The binder covered a patch of the CheW-like domain of the chemotaxis protein CheA from Cereibacter sphaeroides, where helices, loops and strands bring hydrophobic side chains together with arginines and exposed backbone. All structures and binding outcomes described here were computed by a structure prediction model, and none was measured.

Target sequence: VLDGMVVDVGGQTMVVPVSAIVETLRPRPADIHVLGSGDQVVAIRGSLVPIVDCGSIFGFRAPVRSYEESVLLLVETARQKLCALVVDTIHDQRQVVIKGLENGYGRIPGVAAATILGDGRIALIIAPEEAVDIGTS

Starting antibody Fv: VH: QVQLQQWGAGLLKPSETLSLTCAVYGGSLSGYYWSWIRQPPGKGLEWIGEINHSGSTNYNPSLKSRVTMSVDTSKNQFSLKVSSVTAADTAVYFCARQKDRMSGMVVWGKGTTVTVSS VL: QSVLTQPPSASGTPGQRVSISCSGSSSNIQQALVWWYQQLPGTAPKLLIFLAFKRPSGVPDRFSGSKSGTSASLAISGLRSEDEADYYCAALLLIDFTDVFGTGTKVTVL

A model of the two together, with the target as the first chain:
């Protein structure tokens, strides 16, 4: 059983573990910066936090260019680093039953497990640290 | 560079078992997913299944009852068996490597032609 | 079994843009990871596009992919004679984690 934030990313329902979420926010354009590498960051309380677009990581949609209509989930990894995950919308928070992917399923980088929603659809549970590693590598 | 070399019996009669082997050179089985794909003459590609180095498999549901894949880590090889073949199993069979389920199949064998007589 | 449908053929003259669609039954493509492969005659397929949008190193930028709702698309801009080949979409269906290839499209350069 996992406390999860149910989100939409490119039409795909996904779950982000609530234990990893520090806060949710809608960024202001003035807080978004592009580094010399081309990487995007968001300024949060004096810190520059990397942005990772969940839709881009999994190929569910083209990368967003403007975050004005997006929701950022500020997550903290096991190494105590902060990252902002971009999702399209937040639905609700609920407890979900974890279904492992080892039973004949191939591993998907950035995904920790799956769950079955009340309507029978499978929703992927994001692995925040791994998703951050993919998006910032 | 990683290379895949494949072999197996090319001519079968109906009801026999197709058996193909793919050897991996220049790399390890571990850390990757290993796939078989077939292509009937003049037709498109059909995914058969995949296996990882520990022997965990996932098969095309339409073929699952007749397909067995295996690995031999000591020989750095993986294999495909298709039981009870018919003329519909006539195809070129390819082995392929995929780093993970997001990366696609980048390294391919050259293919093995299998013909099932009528 | 899910089927990914592609047009059987597409053609263009050198320099033109050719698009190839890939559609599944109902909303299957929306719930899938998508790839595109090029297959020259007598050879194994070569990966062109992964995750619907991304090009591997070595693939020219005139190849691009897109995904919208129930379909994915491959575009070849600046068509060249060496682009004459069969093109296949492929998908990992997230509902059961199985791979499916599209029906294939033969591109002819006129």
């Amino acid at each position: 059983v996992l406390d999860g934030m149910v989100v939409d990313v490119g039409g795909q329902t996904m779950v982000v573990p609530v234990s990893a979420i520090v806060e949710t926010l809608r960024p202001r354009p003035a807080d978004i910066h592009v580094l010399g590498s081309g990487d995007q960051v968001v300024a949060i309380r004096g810190s520059l936090v990397p942005i990772v677009d969940c839709g881009s990581i999994f190929g569910f949609r083209a990368p967003v260019r403007s975050y004005e209509e997006s929701v950022l989930l500020l997550v903290e990894t096991a190494r105590q680093k902060l990252c902002a995950l971009v999702v399209d919308t937040i639905h609700d928070q609920r407890q979900v039953v974890i279904k492992g992917l080892e039973n004949g399923y191939g591993r998907i980088p950035g995904v920790a497990a799956a769950t079955i929603l009340g309507d029978g659809r499978i929703a992927l549970i994001i692995a925040p640290e791994e998703a951050v590693d993919i998006g910032t590598s | 560079q990683v290379q895949l070399q494949q072999w197996g019996a090319g001519l079968l009669k109906p009801s026999e078992t197709l058996s193909l082997t793919c050897a991996v050179y220049g790399g390890s089985l571990s850390g990757y997913y290993w796939s078989w794909i077939r292509q009937p003459p003049g037709k498109g590609l059909e995914w058969i299944g995949e296996i990882n180095h520990s022997g965990s498999t996932n098969y095309n549901p339409s073929l699952k009852s007749r397909v067995t894949m295996s690995v031999d880590t000591s020989k750095n090889q993986f294999s495909l068996k298709v039981s009870s073949v018919t003329a519909a199993d006539t195809a070129v069979y390819f082995c392929a490597r995929q780093k993970d389920r997001m990366s696609g199949m980048v390294v391919w064998g050259k293919g093995t032609t299998v013909t099932v007589s009528s | 079994q899910s089927v990914l449908t592609q047009p059987p053929s597409a053609s263009g003259t050198p320099g033109q843009r050719v698009s190839i669609s890939c559609s599944g039954s109902s909303s299957n493509i929306q719930q899938a990871l998508v790839w595109w492969y090029q297959q020259l005659p007598g050879t194994a397929p070569k990966l062109l596009i992964f995750l619907a949008f991304k090009r591997p190193s070595g693939v020219p930028d005139r190849f691009s992919g897109s995904k919208s709702g129930t379909s994915a698309s491959l575009a070849i801009s600046g068509l060249r004679s060496e682009d004459e080949a069969d093109y296949y979409c492929a998908a990992l269906l997230l509902i059961d984690f199985t791979d499916v290839f599209g029906t294939g499209t033969k591109v002819t350069v006129l």

Numbering runs sequentially along each chain and follows no antibody scheme. At the start, heavy-chain Y33, N58 and the CDR-H3 residues D100, R101 and M102 lay along target G104 to P109. Light-chain L33, L51 and F53 covered target F58 to A62, while light-chain L94 and F97 met target L124, L101 and Y105. Each design was made from the best one so far, called the template, and compared with it.

Design 1, light-chain L94V/F97W, underperformed the starting template in silico by a wide margin. Light-chain L94 had rested against target L124, and F97 against target L101 and Y105. With one side chain shortened and the other enlarged, the model could not place the binder reliably. A poorer fit to this hydrophobic patch was plausible, but neither mutation could be singled out.

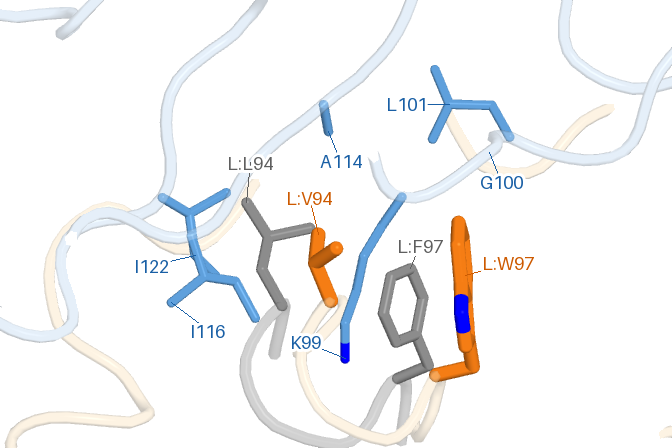
Light-chain L94V/F97W near target L101, A114 and I122, with the old binder laid onto the new pose, old side chains in gray, new ones in orange and target residues in blue. The close-ups each come from a single predicted structure, whose polar contacts are dashed; the text goes by what most predictions agree on, which may be fewer bonds.

With heavy-chain D100K and light-chain Q30D in design 2, predicted affinity decreased. Light-chain Q30 had only grazed target G11 and Q12, whereas the aspartate formed a salt bridge with target R121 and a backbone hydrogen bond to Q12. The lysine, however, largely gave up the contact with target P109, and heavy-chain Y33 and N58 lost their original hydrogen bonds. These losses may have outweighed the new charge pair.

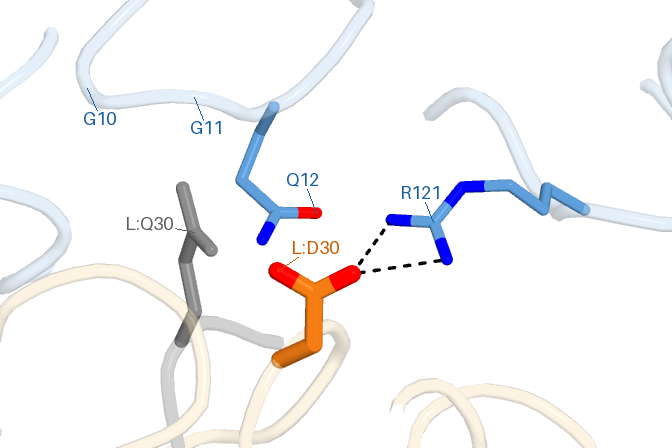
Light-chain Q30D beside target G11, Q12 and R121.

Design 3 combined heavy-chain M102K with light-chain I95A and left predicted affinity about unchanged, so the template stayed. The lysine lost methionine's contact with target F58 but still lay against I108 and P109, and it hydrogen-bonded to the backbone of target I57 and P109. Its long stem and polar tip apparently made an even trade. Light-chain position 95 only brushed target I122 with either residue.

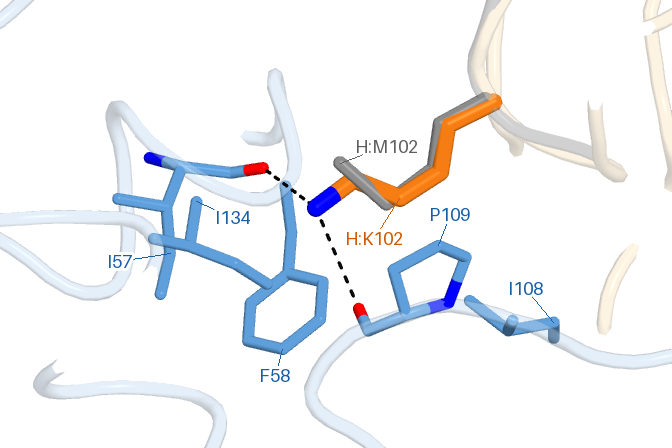
Heavy-chain M102K among target I57, F58, I108 and P109.

Design 4, heavy-chain D100S/M102S with light-chain L33P/L92I, was far less likely to bind, by the model. The replaced residues had touched target F58, F60, I108 and P109, and no dependable pose emerged without them. The serines offered less surface and proline may have distorted CDR-L1, but these effects could not be separated.

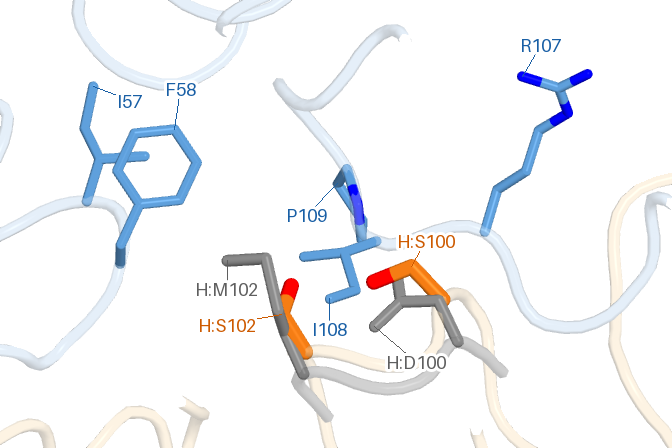
Heavy-chain D100S/M102S near target F58, R107, I108 and P109.

Light-chain F53V/F97M, design 5, was predicted to bind more weakly. The methionine settled against target G104, Y105 and I108, and heavy-chain E50 gained a salt bridge with target R107. Valine kept no steady contact where light-chain F53 had spanned target G59, R61 and A62, suggesting that this loop was better served by a broad ring.

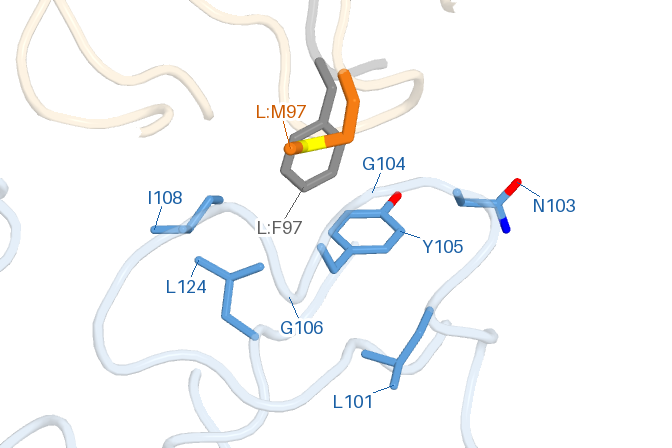
Light-chain F97M beside target G104, Y105 and I108.

Design 6 carried light-chain Q30H/F97L and outperformed the template in silico, so both mutations were kept. The histidine turned a glancing contact into hydrogen bonds with target G11 and Q12. The leucine left target L101 and lay along N103, G104 and Y105. Heavy-chain E50 paired with target R107, and light-chain Q31 bonded to the backbone of target I122. The same two gains had appeared in design 5, so they alone did not ensure improvement.

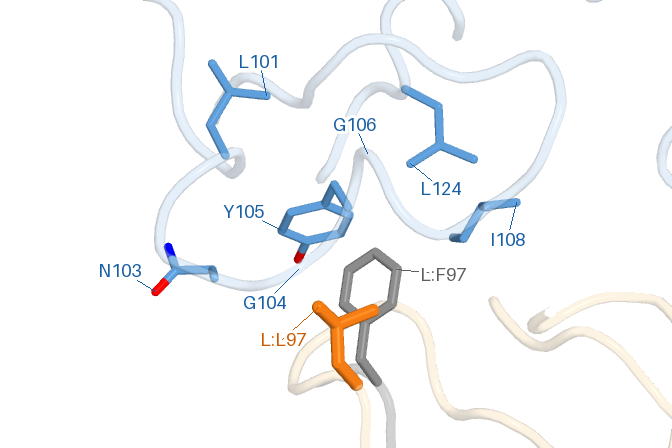
Light-chain F97L beside target L101, N103, G104 and Y105.

Heavy-chain M102F and light-chain L97Y, in design 7, were expected to hurt severely. The methionine had fitted among target F58, I108 and P109, and the leucine along target N103 to Y105. With aromatic rings at both sites, the model found no convincing arrangement, perhaps because the added bulk was hard to accommodate.

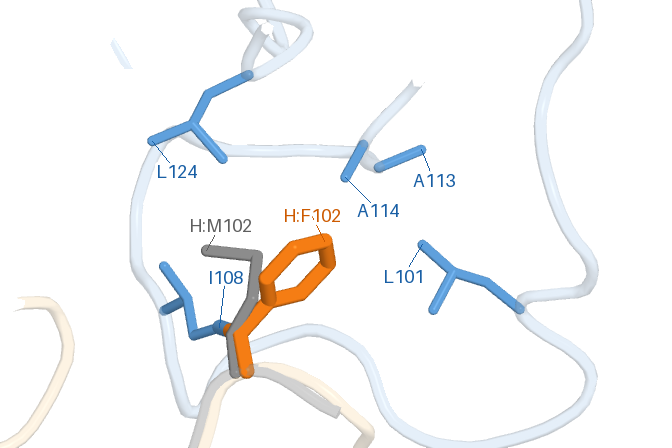
Heavy-chain M102F near target L101, I108 and L124, with the old binder laid onto the new pose.

In design 8, heavy-chain W34Y with light-chain Q31Y, predicted affinity increased, and this became the template. Light-chain position 31 exchanged its bond to target I122 for a backbone hydrogen bond to target Q12. The binder shifted, bringing light-chain H30 against target R121 and light-chain L51 against target F58. Heavy-chain position 34 made no lasting contact before or after, so any contribution from it was presumably indirect.

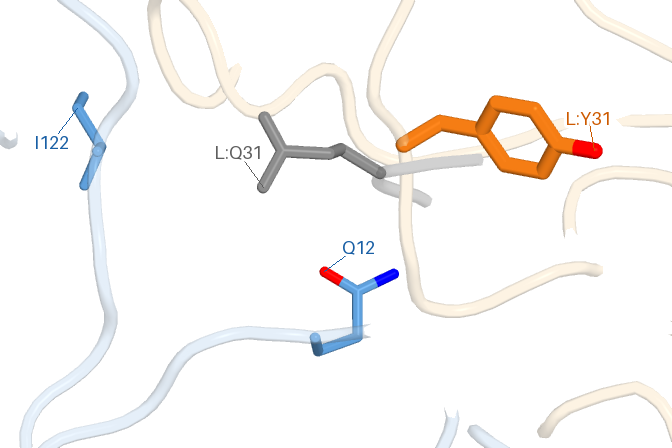
Light-chain Q31Y with target Q12 and I122.

Design 9, light-chain L33I/L97F, underperformed in silico. Light-chain position 33 met target I108 either way. Light-chain L97 by now rested on target I122, and phenylalanine extended that to target L101, Y105, I108 and L124. Meanwhile heavy-chain R101 lost target I108, heavy-chain M102 lost target F58, and light-chain H30 left target R121. The ring seemed to gain its contacts at the expense of other loops.

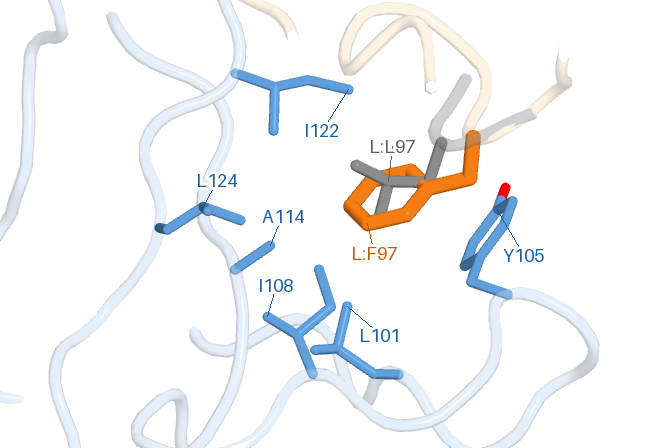
Light-chain L97F among target L101, Y105, I108, I122 and L124.

Heavy-chain S30V/M102F made design 10 less likely to bind, by the model. Heavy-chain position 30 stayed off the interface. The phenylalanine kept target F58 and P109 but lost I108, and neighboring heavy-chain R101 came away from target R107. A rigid ring probably followed this surface less well than methionine.

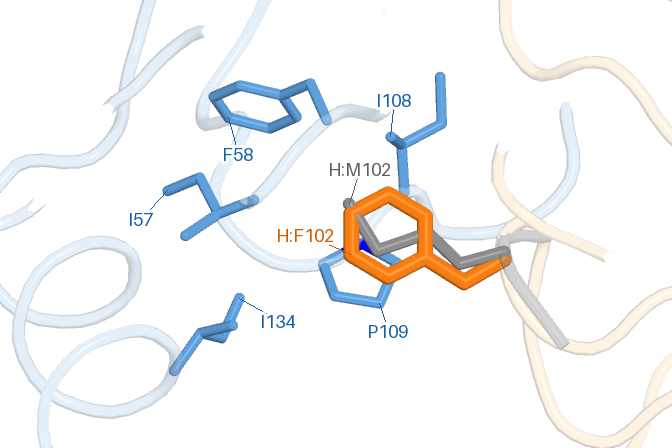
Heavy-chain M102F beside target F58, I108 and P109.

Design 11, heavy-chain N52D/S54E with light-chain H30Q/L97F, performed about level with the template in silico and was not kept. Neither acidic residue engaged the target. The glutamine retained the contact with target R121, reached I122 and bonded to its backbone. The phenylalanine traded target I122 for L101, Y105, A114 and L124. Possibly offsetting this, heavy-chain M102 and light-chain L51 both lost target F58.

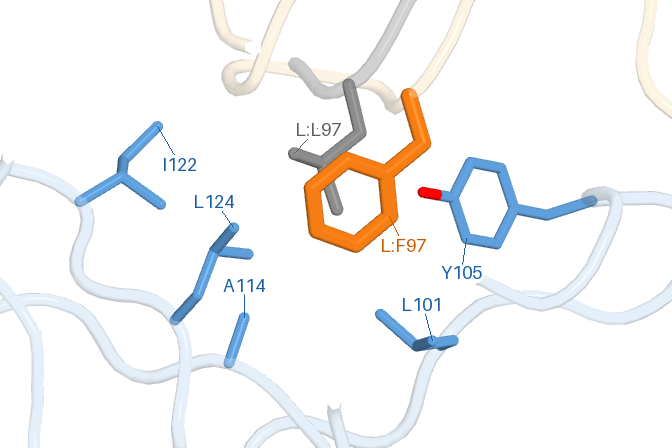
Light-chain L97F among target L101, Y105, A114 and L124.

Design 12, heavy-chain N52D/M102S/M105E with light-chain H30Q, was predicted to bind slightly more tightly and became the template. The serine kept only target P109 of methionine's partners, and heavy-chain D52 and E105 had no stable contact. The glutamine again lay against target R121 and I122 and bonded to the I122 backbone. As the pose shifted, light-chain L92 met target I108, light-chain I95 met target I122, and the backbone of light-chain L94 bonded to target Y105. Closer seating of CDR-L3 may have compensated for the reduced CDR-H3 contact, though no single mutation could be credited.

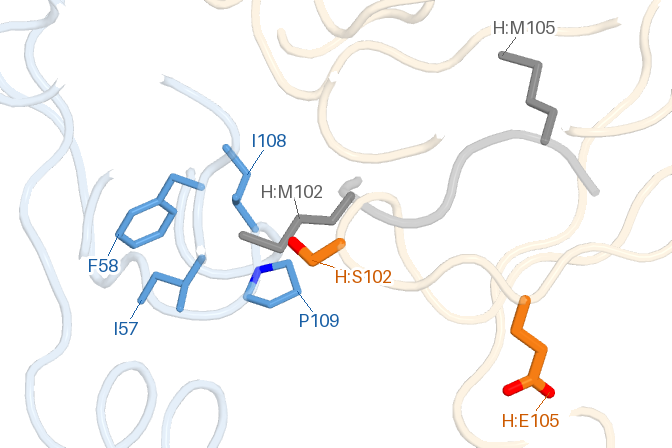
Heavy-chain M102S/M105E with target I57, F58, I108 and P109.

Predicted affinity fell sharply with light-chain Q30M/L51A/K54N/L94W in design 13. The binder could no longer be positioned with confidence. Light-chain K54 had been marginal, but the other mutations removed the amide beside target I122, trimmed the leucine over target F58 and G59, and put a large ring where leucine had met target I122. Any of these could have been responsible.

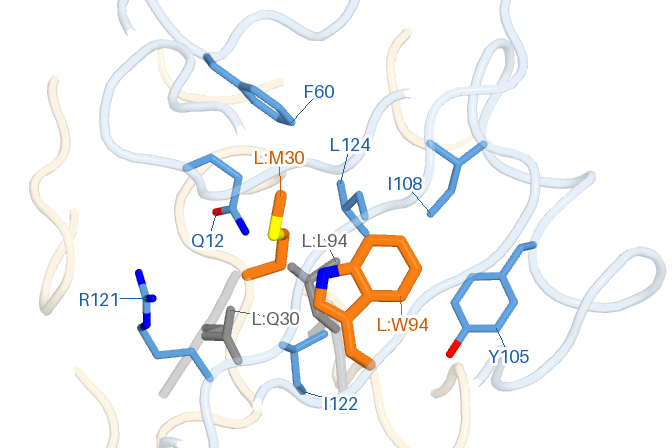
Light-chain Q30M/L94W near target Y105, R121 and I122.

Heavy-chain S56G and light-chain K54Y, design 14, were expected neither to help nor to hurt, and were set aside. The glycine skimmed target N103, and the tyrosine converted a faint contact into a hydrogen bond with the backbone of target S56. Heavy-chain Y33 also bonded to target G106 and R107, while light-chain L94 lost its bond to target Y105. Exposed hydrogen bonds compete with water, which may explain the lack of gain.

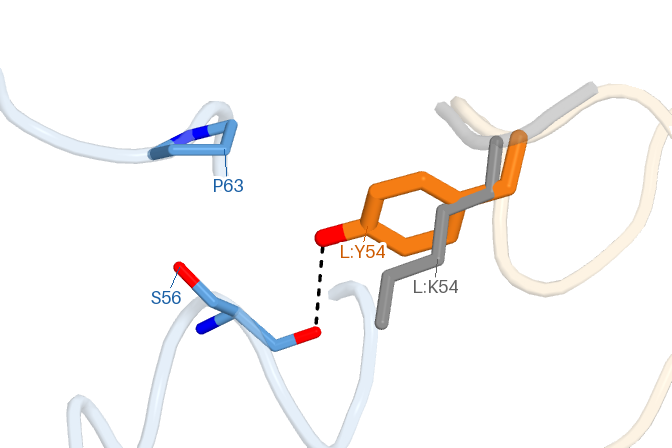
Light-chain K54Y with target S56 and P63.

Design 15 restored two starting residues through light-chain Y31Q/L97F and was predicted to bind much more weakly. Light-chain position 31 made only slight contact in either form. The phenylalanine reached target L101, Y105 and I108, where leucine had lain on G104 and Y105. The binder moved, breaking the salt bridge between heavy-chain E50 and target R107 and lifting heavy-chain S102 off target P109. Heavy-chain D100 took up the arginine instead, apparently without making good the loss.

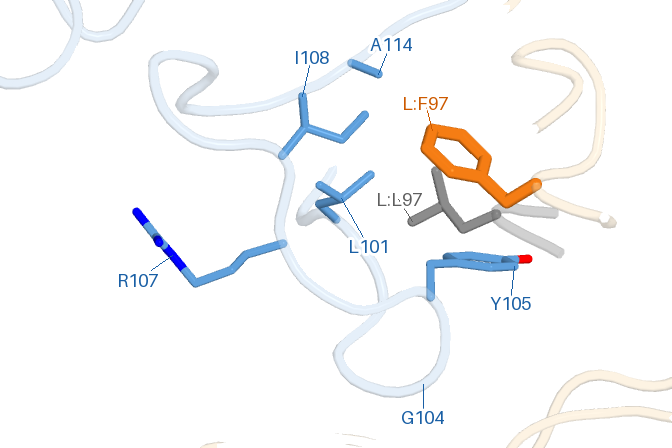
Light-chain L97F among target L101, Y105, R107 and I108.

Design 16, heavy-chain S56R/N58Q/S102W with light-chain F53I, greatly underperformed in silico. No trustworthy pose remained to inspect. Tryptophan may have crowded the site where serine met target P109, and isoleucine removed the ring over target G59, R61 and A62. Both echoed earlier setbacks, although the CDR-H2 mutations could also have contributed.

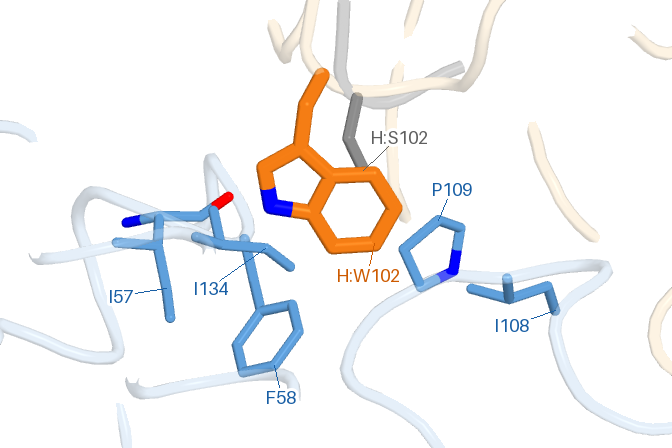
Heavy-chain S102W near target F58, I108 and P109.

With light-chain Q30D/L51N, design 17 was much less likely to bind, by the model. The aspartate bonded to target Q12 and paired with R121 but gave up I122, which light-chain I95 also lost. The asparagine replaced leucine's cover of target F58 and G59 with hydrogen bonds to the backbone of S56, I57 and G59. The new polar contacts seemed a poor exchange for burying hydrophobic surface.

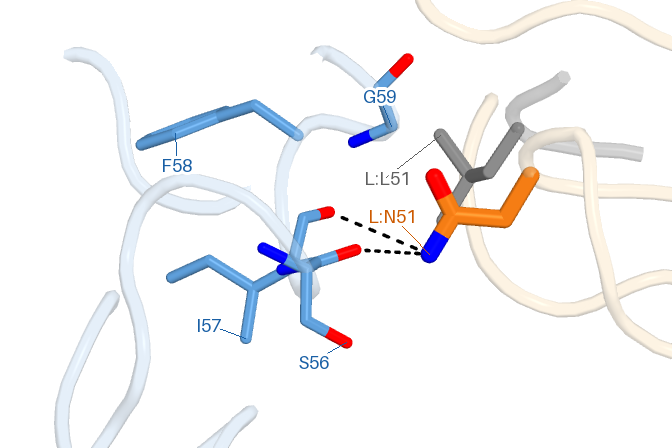
Light-chain L51N beside target S56, I57, F58 and G59.

Design 18 paired heavy-chain D100K with light-chain Q30G, and predicted affinity decreased steeply. The lysine stayed against target P109, as aspartate had. Glycine, having no side chain, lost target R121 and I122, while light-chain I95 and L51 came away from target I122 and F58, respectively. The contacts pointed to the missing glutamine, but a cost from the charge reversal was not excluded.

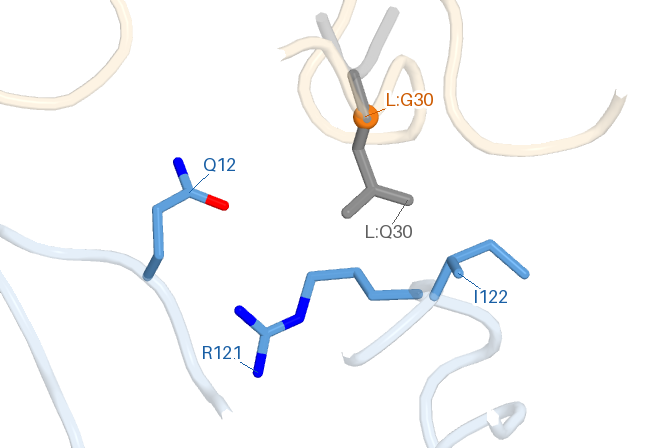
Light-chain Q30G with target Q12, R121 and I122.

The best overall was design 12, which far outperformed the start in silico and had a confidently predicted interface. It carried heavy-chain W34Y/N52D/M102S/M105E and light-chain Q31Y/F97L, with light-chain position 30 back at its original glutamine.

Final sequence: VH: QVQLQQWGAGLLKPSETLSLTCAVYGGSLSGYYYSWIRQPPGKGLEWIGEIDHSGSTNYNPSLKSRVTMSVDTSKNQFSLKVSSVTAADTAVYFCARQKDRSSGEVVWGKGTTVTVSS VL: QSVLTQPPSASGTPGQRVSISCSGSSSNIQYALVWWYQQLPGTAPKLLIFLAFKRPSGVPDRFSGSKSGTSASLAISGLRSEDEADYYCAALLLIDLTDVFGTGTKVTVL

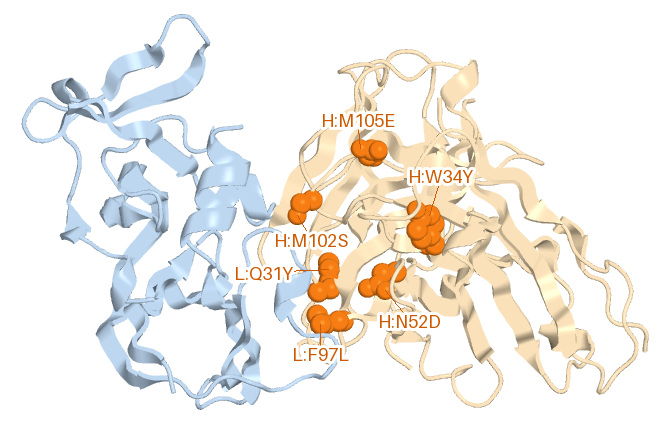
The whole final complex, with the target in pale blue, the binder in pale orange and side chains that differ from the start as orange spheres.

The predictions favored a largely hydrophobic interface carried by the light chain. Light-chain L51 and an aromatic F53 covered target F58, G59, R61 and A62, while aliphatic light-chain L92, L94, I95 and L97 lay across target I108, I122, G104 and Y105. At light-chain position 30, glutamine or histidine offered both contact near target R121 and hydrogen bonding, and tyrosine at light-chain position 31 accompanied the best designs. On the heavy chain, Y33 and an acidic E50 held target R107, and D100 and S102 met target P109, with small or flexible side chains tolerated at position 102.

Because mutations always came in groups, the things to avoid were inferred from recurring patterns. The predictions disfavored aromatic residues at heavy-chain position 102, lysine at heavy-chain position 100, aspartate at light-chain position 30, and smaller or polar replacements for light-chain L51 and F53. No design that put a ring at light-chain position 97 improved on its template, even when the ring touched more of the target. Above all, the predictions favored keeping target F58, I108 and I122 covered over adding hydrogen bonds or salt bridges at their expense.